# Recognition of a UPF0125 protein by a designed nanobody

The starting design was a nanobody modelled against UPF0125 protein CMF25_04780, from Gammaproteobacteria. All structures were computed rather than measured, as was every verdict on whether a mutation helped, hurt or made no difference.

Target: MMKIEVVYALPDEQTLLSVEVPEKCSVLDGVKMSGILERYPELDGEALSVGIFSQAVRKPEDAWLNEGDRIEIYRPLIKDPKAERKKRAAAKAKEAESKAKSDD

Starting nanobody: QVQLVESGGGLVQPGGSLRLSCAASRSLEDLAAVGWYRQAPGKERESVASHLRYALPLYADSVKGRFTISRDNAKNTVYLQMNSLKPEDTAVYYCTTLLRGSFDPSWGQGTQVTVSS

The two are predicted to dock like this:
Amino acid sequence: MMKIEVVYALPDEQTLLSVEVPEKCSVLDGVKMSGILERYPELDGEALSVGIFSQAVRKPEDAWLNEGDRIEIYRPLIKDPKAERKKRAAAKAKEAESKAKSDD
Amino acid sequence: QVQLVESGGGLVQPGGSLRLSCAASRSLEDLAAVGWYRQAPGKERESVASHLRYALPLYADSVKGRFTISRDNAKNTVYLQMNSLKPEDTAVYYCTTLLRGSFDPSWGQGTQVTVSS
């Protein structure tokens, strides 16, 4: 077993999880074993944008983890009009209409 | 694509400090991550510091507590403050960035840091 970390950061929240994984473990399996996907429904385990030490991992299912690695989950690019519609309908109870300046 | 230009390297005595700068040709807000790597003669390039947008920085164990990565979004510049320098820190230091939605990092040309008594 080896120890790895998984991080996902939003403008007002960061989740950093530590998890023990088998000595031969893919980046994708490390993400799944951490439980982070259950916490953030916007993350799709089959289309993750991830990296290690600021270097993107193209195929997380085929890349192997090393002891002490931190898997970085990058925020999805949200250009989906449906997602915007849902946000209008559901989230305006909390008053956050301000157009968050997008990062892209 | 992002063009990166490092500066601030030089010769310094052990225990000294340097501040490296990395000027980016794009807004830092377009980047998923920024980082610093280094390569000593005859060795492979190794990680030094990483900064995900909105996350706390991550550092290699060998530099933790001595180096600090930071950003100035108004100047589109990333910094590496290096304190308590050791001869083992001697290397060419490279700035790297990852544009959101890209798999291909951008790299600067590197700046030489030499720590010698």

Numbering is sequential along each chain, with no antibody scheme applied. The nanobody's framework, CDR1 and CDR3 gathered around the target loop from Phe53 to Arg58. CDR2 extended over the target's strands toward Pro11, and all three CDRs met target Tyr74. Each mutant was built on, and compared with, the best design so far, called the reference. Mutated residues are always the nanobody's.

1. Leu98→Tyr and Phe103→Gly altered CDR3, where the leucine had rested on target Ala56 and Tyr74, and the phenylalanine on target Val57 and Arg58. Binding was predicted to weaken greatly. No reliable docking emerged, so crowding at 98 and lost packing at 103 remained only possible explanations.

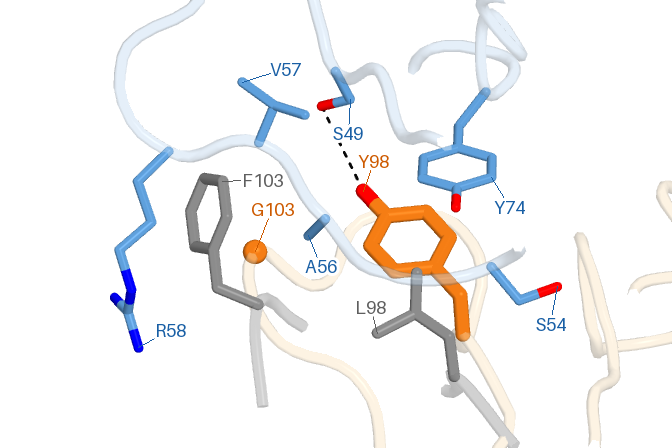
Leu98→Tyr and Phe103→Gly near target Ala56, Arg58 and Tyr74, with old side chains gray, new ones orange and target residues blue. Each close-up shows one of several predicted models, with close polar atoms joined by dashes; a bond that most other predictions lack is treated as absent in the text.

2. Leu58→Phe replaced a CDR2 residue lying against target Phe53 and Arg70. The modelled interface improved greatly, and this mutant became the reference. The ring kept both partners, probably offering a broader face to the aromatic and arginine side chains. Nanobody Leu52 also reached target Val7, and nanobody Leu56 gained a backbone hydrogen bond to target Arg70.

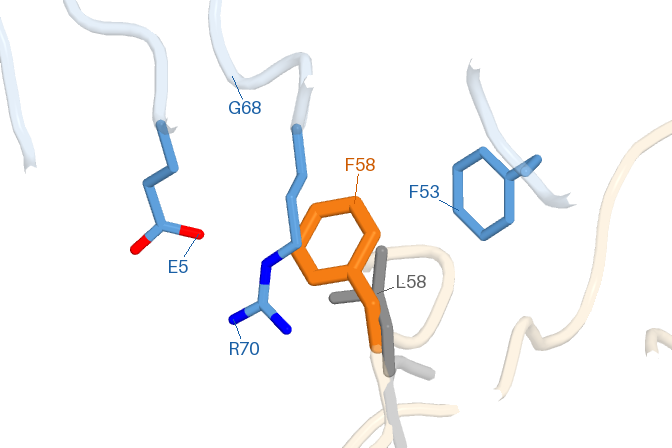
Leu58→Phe beside target Phe53 and Arg70.

3. Tyr59→Ile changed a CDR2 residue that grazed target Phe53, while Phe103→Ser removed a ring now resting on target Ala56 and Arg58. The pair was computed to be highly unfavorable. The nanobody's placement became uncertain, leaving no contacts to show which mutation mattered.

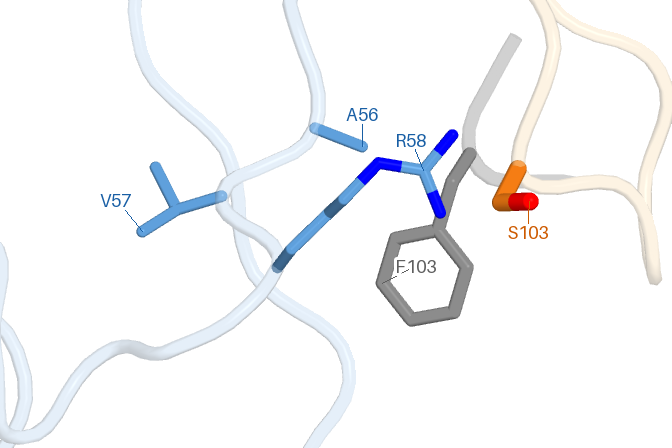
Phe103→Ser, laid onto the reference pose, near target Ala56, Val57 and Arg58.

4. Asp104→Glu and Pro105→Asn changed neighbors in CDR3. The aspartate had formed a salt bridge with target Arg58, and the proline had leaned on target Gln55. Together they were predicted to strengthen binding, and both were carried forward. The longer Glu104 kept the bridge and also packed against the arginine. Asn105 stayed on Gln55 and hydrogen-bonded to the backbone of target Ser54 and Ala56, which proline's side chain cannot do. Nearby, nanobody Tyr37 bonded to target Gln55, and the backbone of nanobody His51 replaced Ser50 as a partner of target Ser54. Either mutation could have supplied the gain.

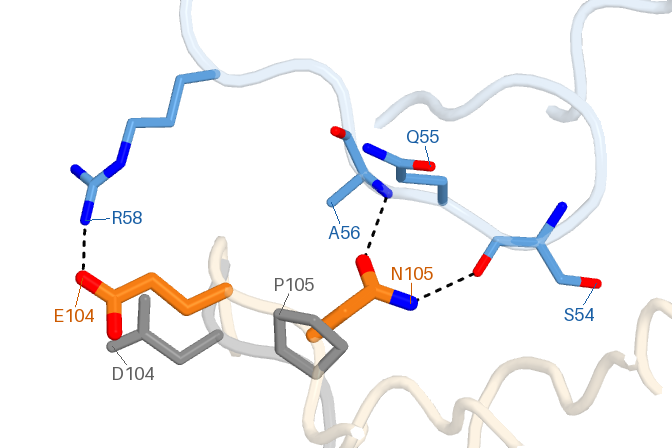
Asp104→Glu and Pro105→Asn with target Ser54, Gln55, Ala56 and Arg58.

5. Tyr54→Val was paired with Arg100→Tyr. The CDR2 tyrosine had covered target Ala9, Leu10, Pro11 and Arg75. The CDR3 arginine had touched target Leu77 and bonded to the backbone of target Arg75 and Pro76, despite sharing Arg75's charge. The modelled interface deteriorated. Val54 met only target Glu13, and Tyr100 lay on target Arg75 without the hydrogen bonds. These losses apparently outweighed any relief of repulsion.

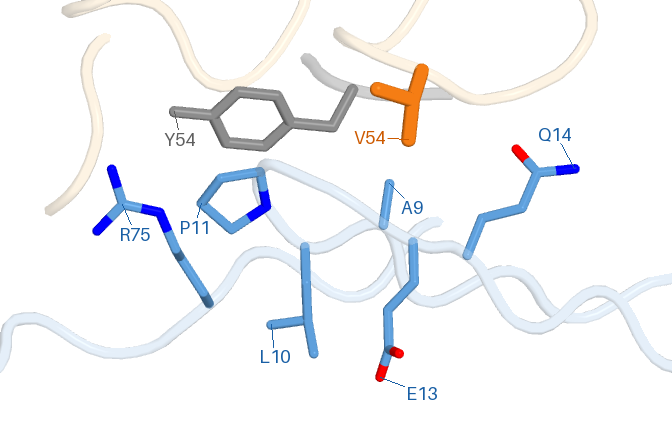
Tyr54→Val near target Ala9, Leu10, Pro11, Glu13 and Arg75.

6. Arg53→Pro altered a CDR2 residue that brushed target Ala9, and Leu98→Asn put an amide against target Ala56 and Tyr74. Predicted binding was essentially unchanged, and the reference stood. Pro53 remained peripheral. Asn98 preserved the leucine's packing and bonded to target Tyr74 and the backbone of target Ser54. However, nanobody Tyr37, His51 and Asn105 each lost a hydrogen bond, suggesting an exchange of bonds with little net gain.

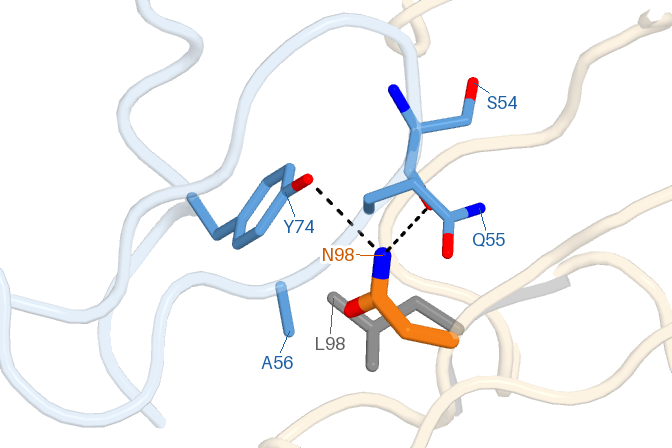
Leu98→Asn among target Ser54, Ala56 and Tyr74.

7. Tyr54→Leu accompanied Leu98→Asn, replacing the ring over target Ala9, Leu10, Pro11 and Arg75 along with the leucine on target Ala56 and Tyr74. The combination was computed to be unfavorable. Asn98 made the same contacts as in mutant 6, whereas Leu54 reached only target Leu10 and Pro11. This reduced coverage was the likelier cause.

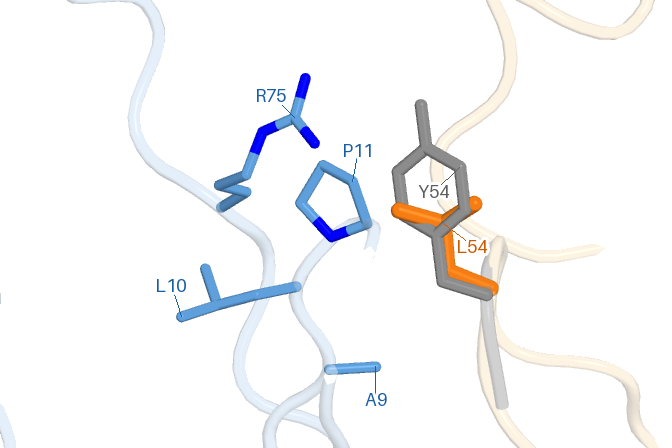
Tyr54→Leu beside target Ala9, Leu10, Pro11 and Arg75.

8. Leu52→Phe and Tyr54→His both fell in CDR2, where the leucine had sat on target Val7, Glu72 and Tyr74, and the tyrosine had stretched from target Ala9 to Arg75. A large weakening of binding was predicted. Phe52 added target Ala9 to its contacts, but His54 fell short of target Arg75, and nanobody Tyr37 and His51 lost their bonds to target Gln55 and Ser54. Extra bulk at 52 may have shifted the fit, although the contacts did not fully explain so large a decline.

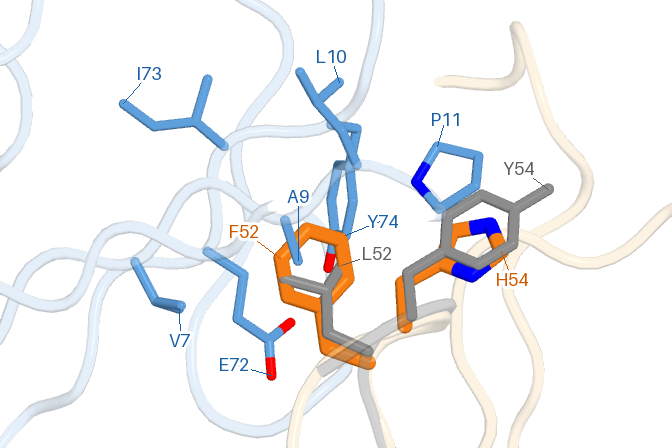
Leu52→Phe and Tyr54→His near target Val7, Ala9, Pro11, Glu72 and Tyr74.

9. Leu56→Gly changed a CDR2 residue whose backbone bonded to target Gln14, and Phe103→Leu replaced a ring by now only skimming target Ala56 and Arg58. The modelled interface deteriorated severely, with no dependable binding geometry. Glycine may have loosened CDR2, but its effect could not be separated from the leucine's.

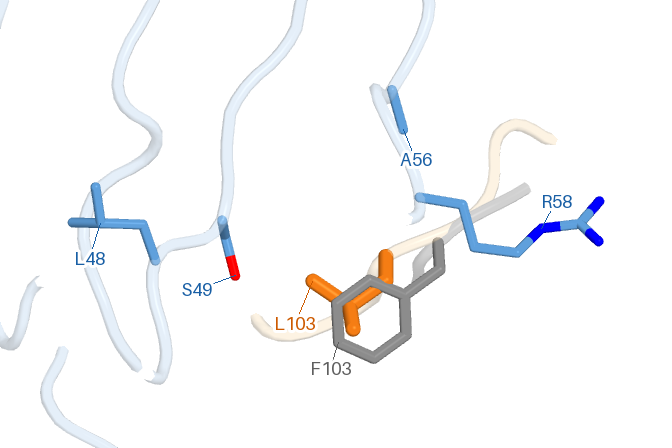
Phe103→Leu near target Ala56 and Arg58.

10. Tyr54→Glu, made alone, put an acid in place of the ring on target Ala9, Leu10, Pro11 and Arg75. It was predicted to weaken binding. Glu54 kept the first three contacts and formed a salt bridge with Arg75, while nanobody Leu52 left target Val7 and nanobody His51 lost its bond to target Ser54. An ion pair was apparently a poor exchange for a broad ring on this largely nonpolar patch.

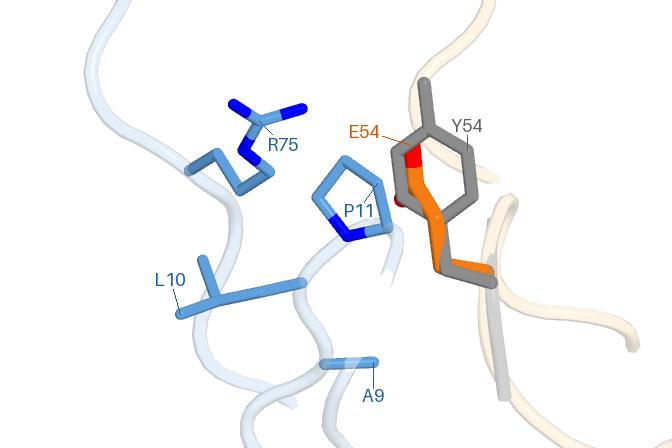
Tyr54→Glu with target Ala9, Leu10, Pro11 and Arg75.

11. Leu99→Ala and Phe103→Tyr altered CDR3 residues that had, respectively, no lasting target contact and only a light touch on target Ala56 and Arg58. The pair was computed to be about neutral and was not retained. Ala99 stayed clear of the target and Tyr103 remained marginal, consistent with both lying outside the core of the interface.

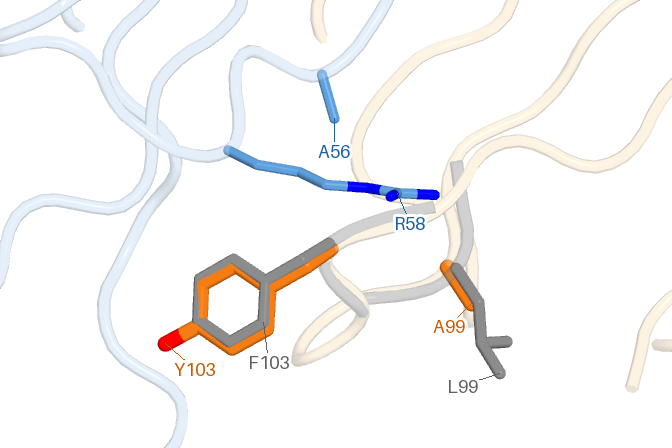
Leu99→Ala and Phe103→Tyr, shown with target Ala56 and Arg58.

12. Leu52→Trp and Leu98→Lys replaced two leucines that shared target Tyr74, the first also touching target Val7 and Glu72, the second target Ala56. Predicted binding weakened sharply, and no trustworthy complex resulted. An oversized ring or a partly buried charge could each have been responsible.

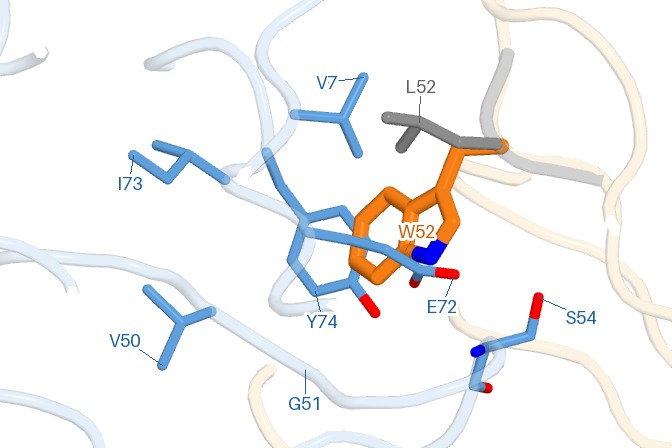
Leu52→Trp, laid onto the reference pose, near target Val7, Glu72 and Tyr74.

13. Leu98→Lys was combined with Phe103→Tyr, changing the close contact with target Ala56 and Tyr74 and the glancing one with target Ala56 and Arg58. This was computed to be strongly unfavorable, and the docking was unresolved. Since Tyr103 had been tolerated in mutant 11, suspicion fell on the lysine, whose charge may have been hard to accommodate there.

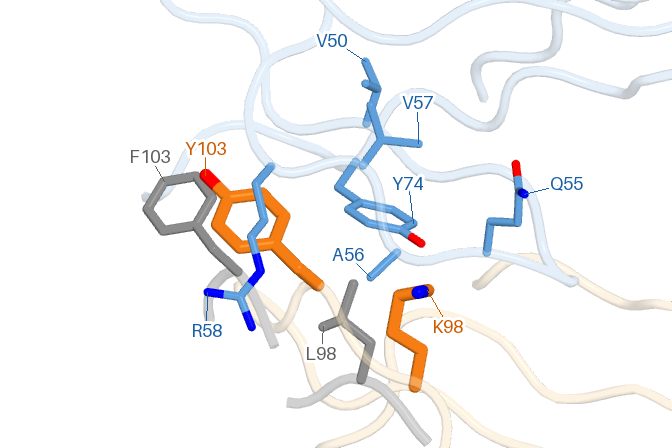
Leu98→Lys and Phe103→Tyr near target Ala56, Arg58 and Tyr74.

14. Ala55→Tyr enlarged a CDR2 residue that scarcely reached target Val7, Ala9 and Gln14, while Phe103→Pro replaced the ring skimming target Ala56 and Arg58. The modelled interface improved, and this mutant became the reference. Tyr55 packed against all three of its neighbors, and the backbone bond to target Gln14 passed from nanobody Leu56 to Tyr54. Pro103 remained marginal. Filling the space over the strands was the likelier benefit, though proline may also have stiffened CDR3.

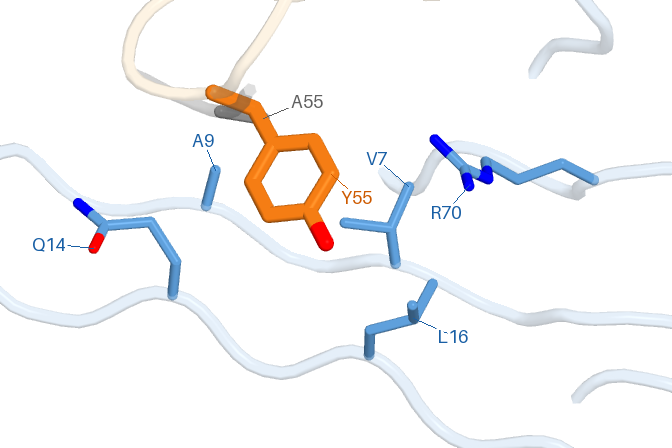
Ala55→Tyr over target Val7, Ala9 and Gln14.

15. Ala32→Phe enlarged a CDR1 residue on target Tyr74, and Phe58→Leu restored the original side chain against target Phe53 and Arg70. Binding was predicted to weaken. Phe32 gained target Arg75, but Leu58 held only target Phe53. Together with mutant 2, this pointed to the value of the ring at 58.

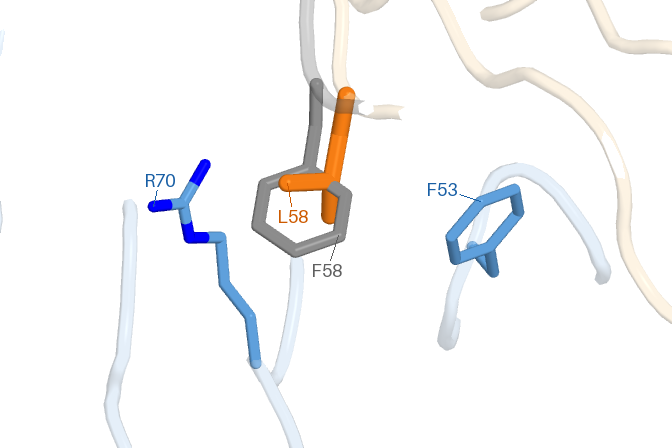
Phe58→Leu beside target Phe53 and Arg70.

16. Tyr55→Ala and Asn105→Pro reverted the residue covering target Val7, Ala9 and Gln14 and the one bonded to the backbone of target Ser54 and Ala56. The modelled interface deteriorated markedly. Ala55 hardly reached the strands, and Pro105 kept only its packing on target Gln55. Both losses probably counted, in unknown proportions.

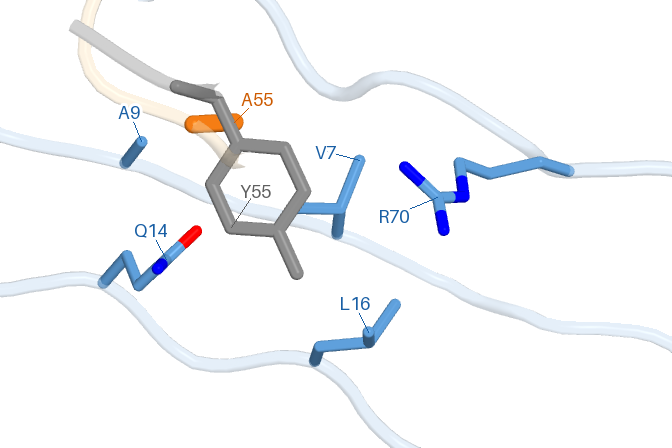
Tyr55→Ala over target Val7, Ala9 and Gln14.

17. Tyr54→Leu and Tyr55→Leu replaced adjacent rings that together covered target Val7, Ala9, Leu10, Pro11, Gln14 and Arg75. The pair was computed to be very unfavorable. The leucines still reached target Val7, Pro11 and Gln14, but neither packed on the other three. Hydrophobicity alone seemed insufficient without the rings' reach and breadth.

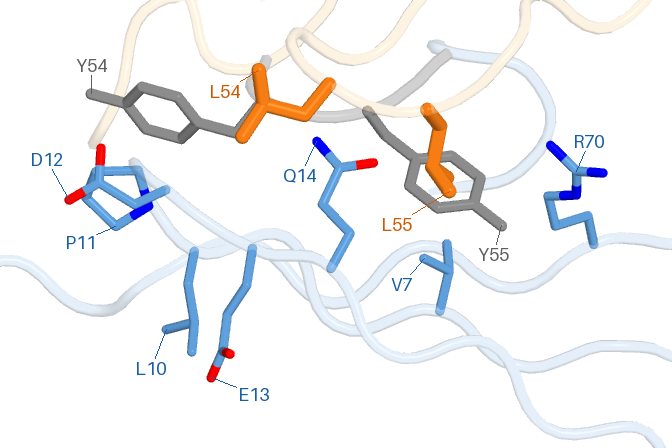
Tyr54→Leu and Tyr55→Leu near target Val7, Leu10, Pro11 and Gln14.

18. Leu98→Met lengthened the side chain on target Ala56 and Tyr74, and Asn105→Trp replaced the amide bonded to the backbone of target Ser54 and Ala56. Binding was predicted to weaken drastically, and the nanobody could not be placed with confidence. Tryptophan probably could not reproduce the amide's compact bonding, though methionine was not ruled out as a cause.

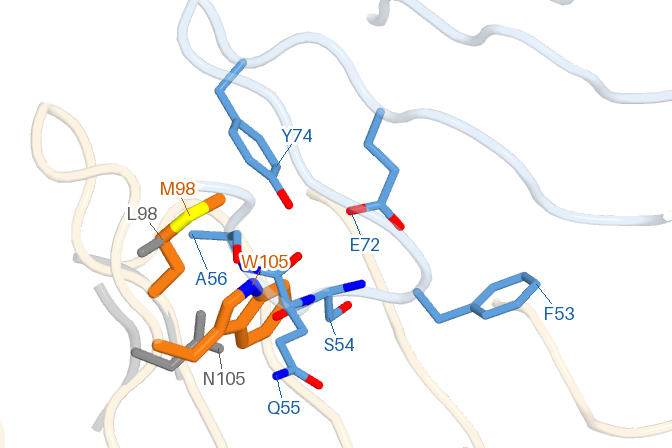
Leu98→Met and Asn105→Trp, laid onto the reference pose, near target Ser54, Gln55, Ala56 and Tyr74.

The best design overall was mutant 14, carrying Ala55→Tyr, Leu58→Phe, Phe103→Pro, Asp104→Glu and Pro105→Asn. Its interface was modelled with confidence, and it was predicted to bind far more strongly than the starting design.

Final nanobody: QVQLVESGGGLVQPGGSLRLSCAASRSLEDLAAVGWYRQAPGKERESVASHLRYYLPFYADSVKGRFTISRDNAKNTVYLQMNSLKPEDTAVYYCTTLLRGSPENSWGQGTQVTVSS

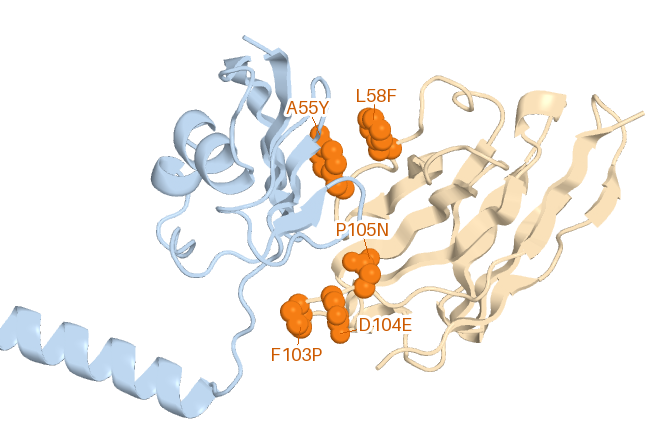
The final complex, with the target pale blue, the nanobody pale orange and side chains that differ from the start as orange spheres.

The predictions favored aromatic side chains in CDR2: Phe58 against target Phe53 and Arg70, Tyr54 across target Ala9, Leu10, Pro11 and Arg75, and Tyr55 over target Val7, Ala9 and Gln14. Only the first two were supported by single mutations. Along the target's Ser54–Arg58 loop they favored polar partners, with nanobody Asn105 bonding to the backbone and Glu104 pairing with target Arg58. Around target Tyr74 they favored medium-sized, uncharged residues: leucine at nanobody position 52, and leucine or asparagine at 98.

The predictions argued against giving up Tyr54, even for a salt bridge. On the less certain evidence of paired mutations, they also argued against rings at 52, lysine or other longer side chains at 98, tryptophan at 105 and glycine at 56. Position 103 accepted tyrosine or proline, whereas glycine, serine and leucine appeared there only in mutants predicted to bind far more weakly.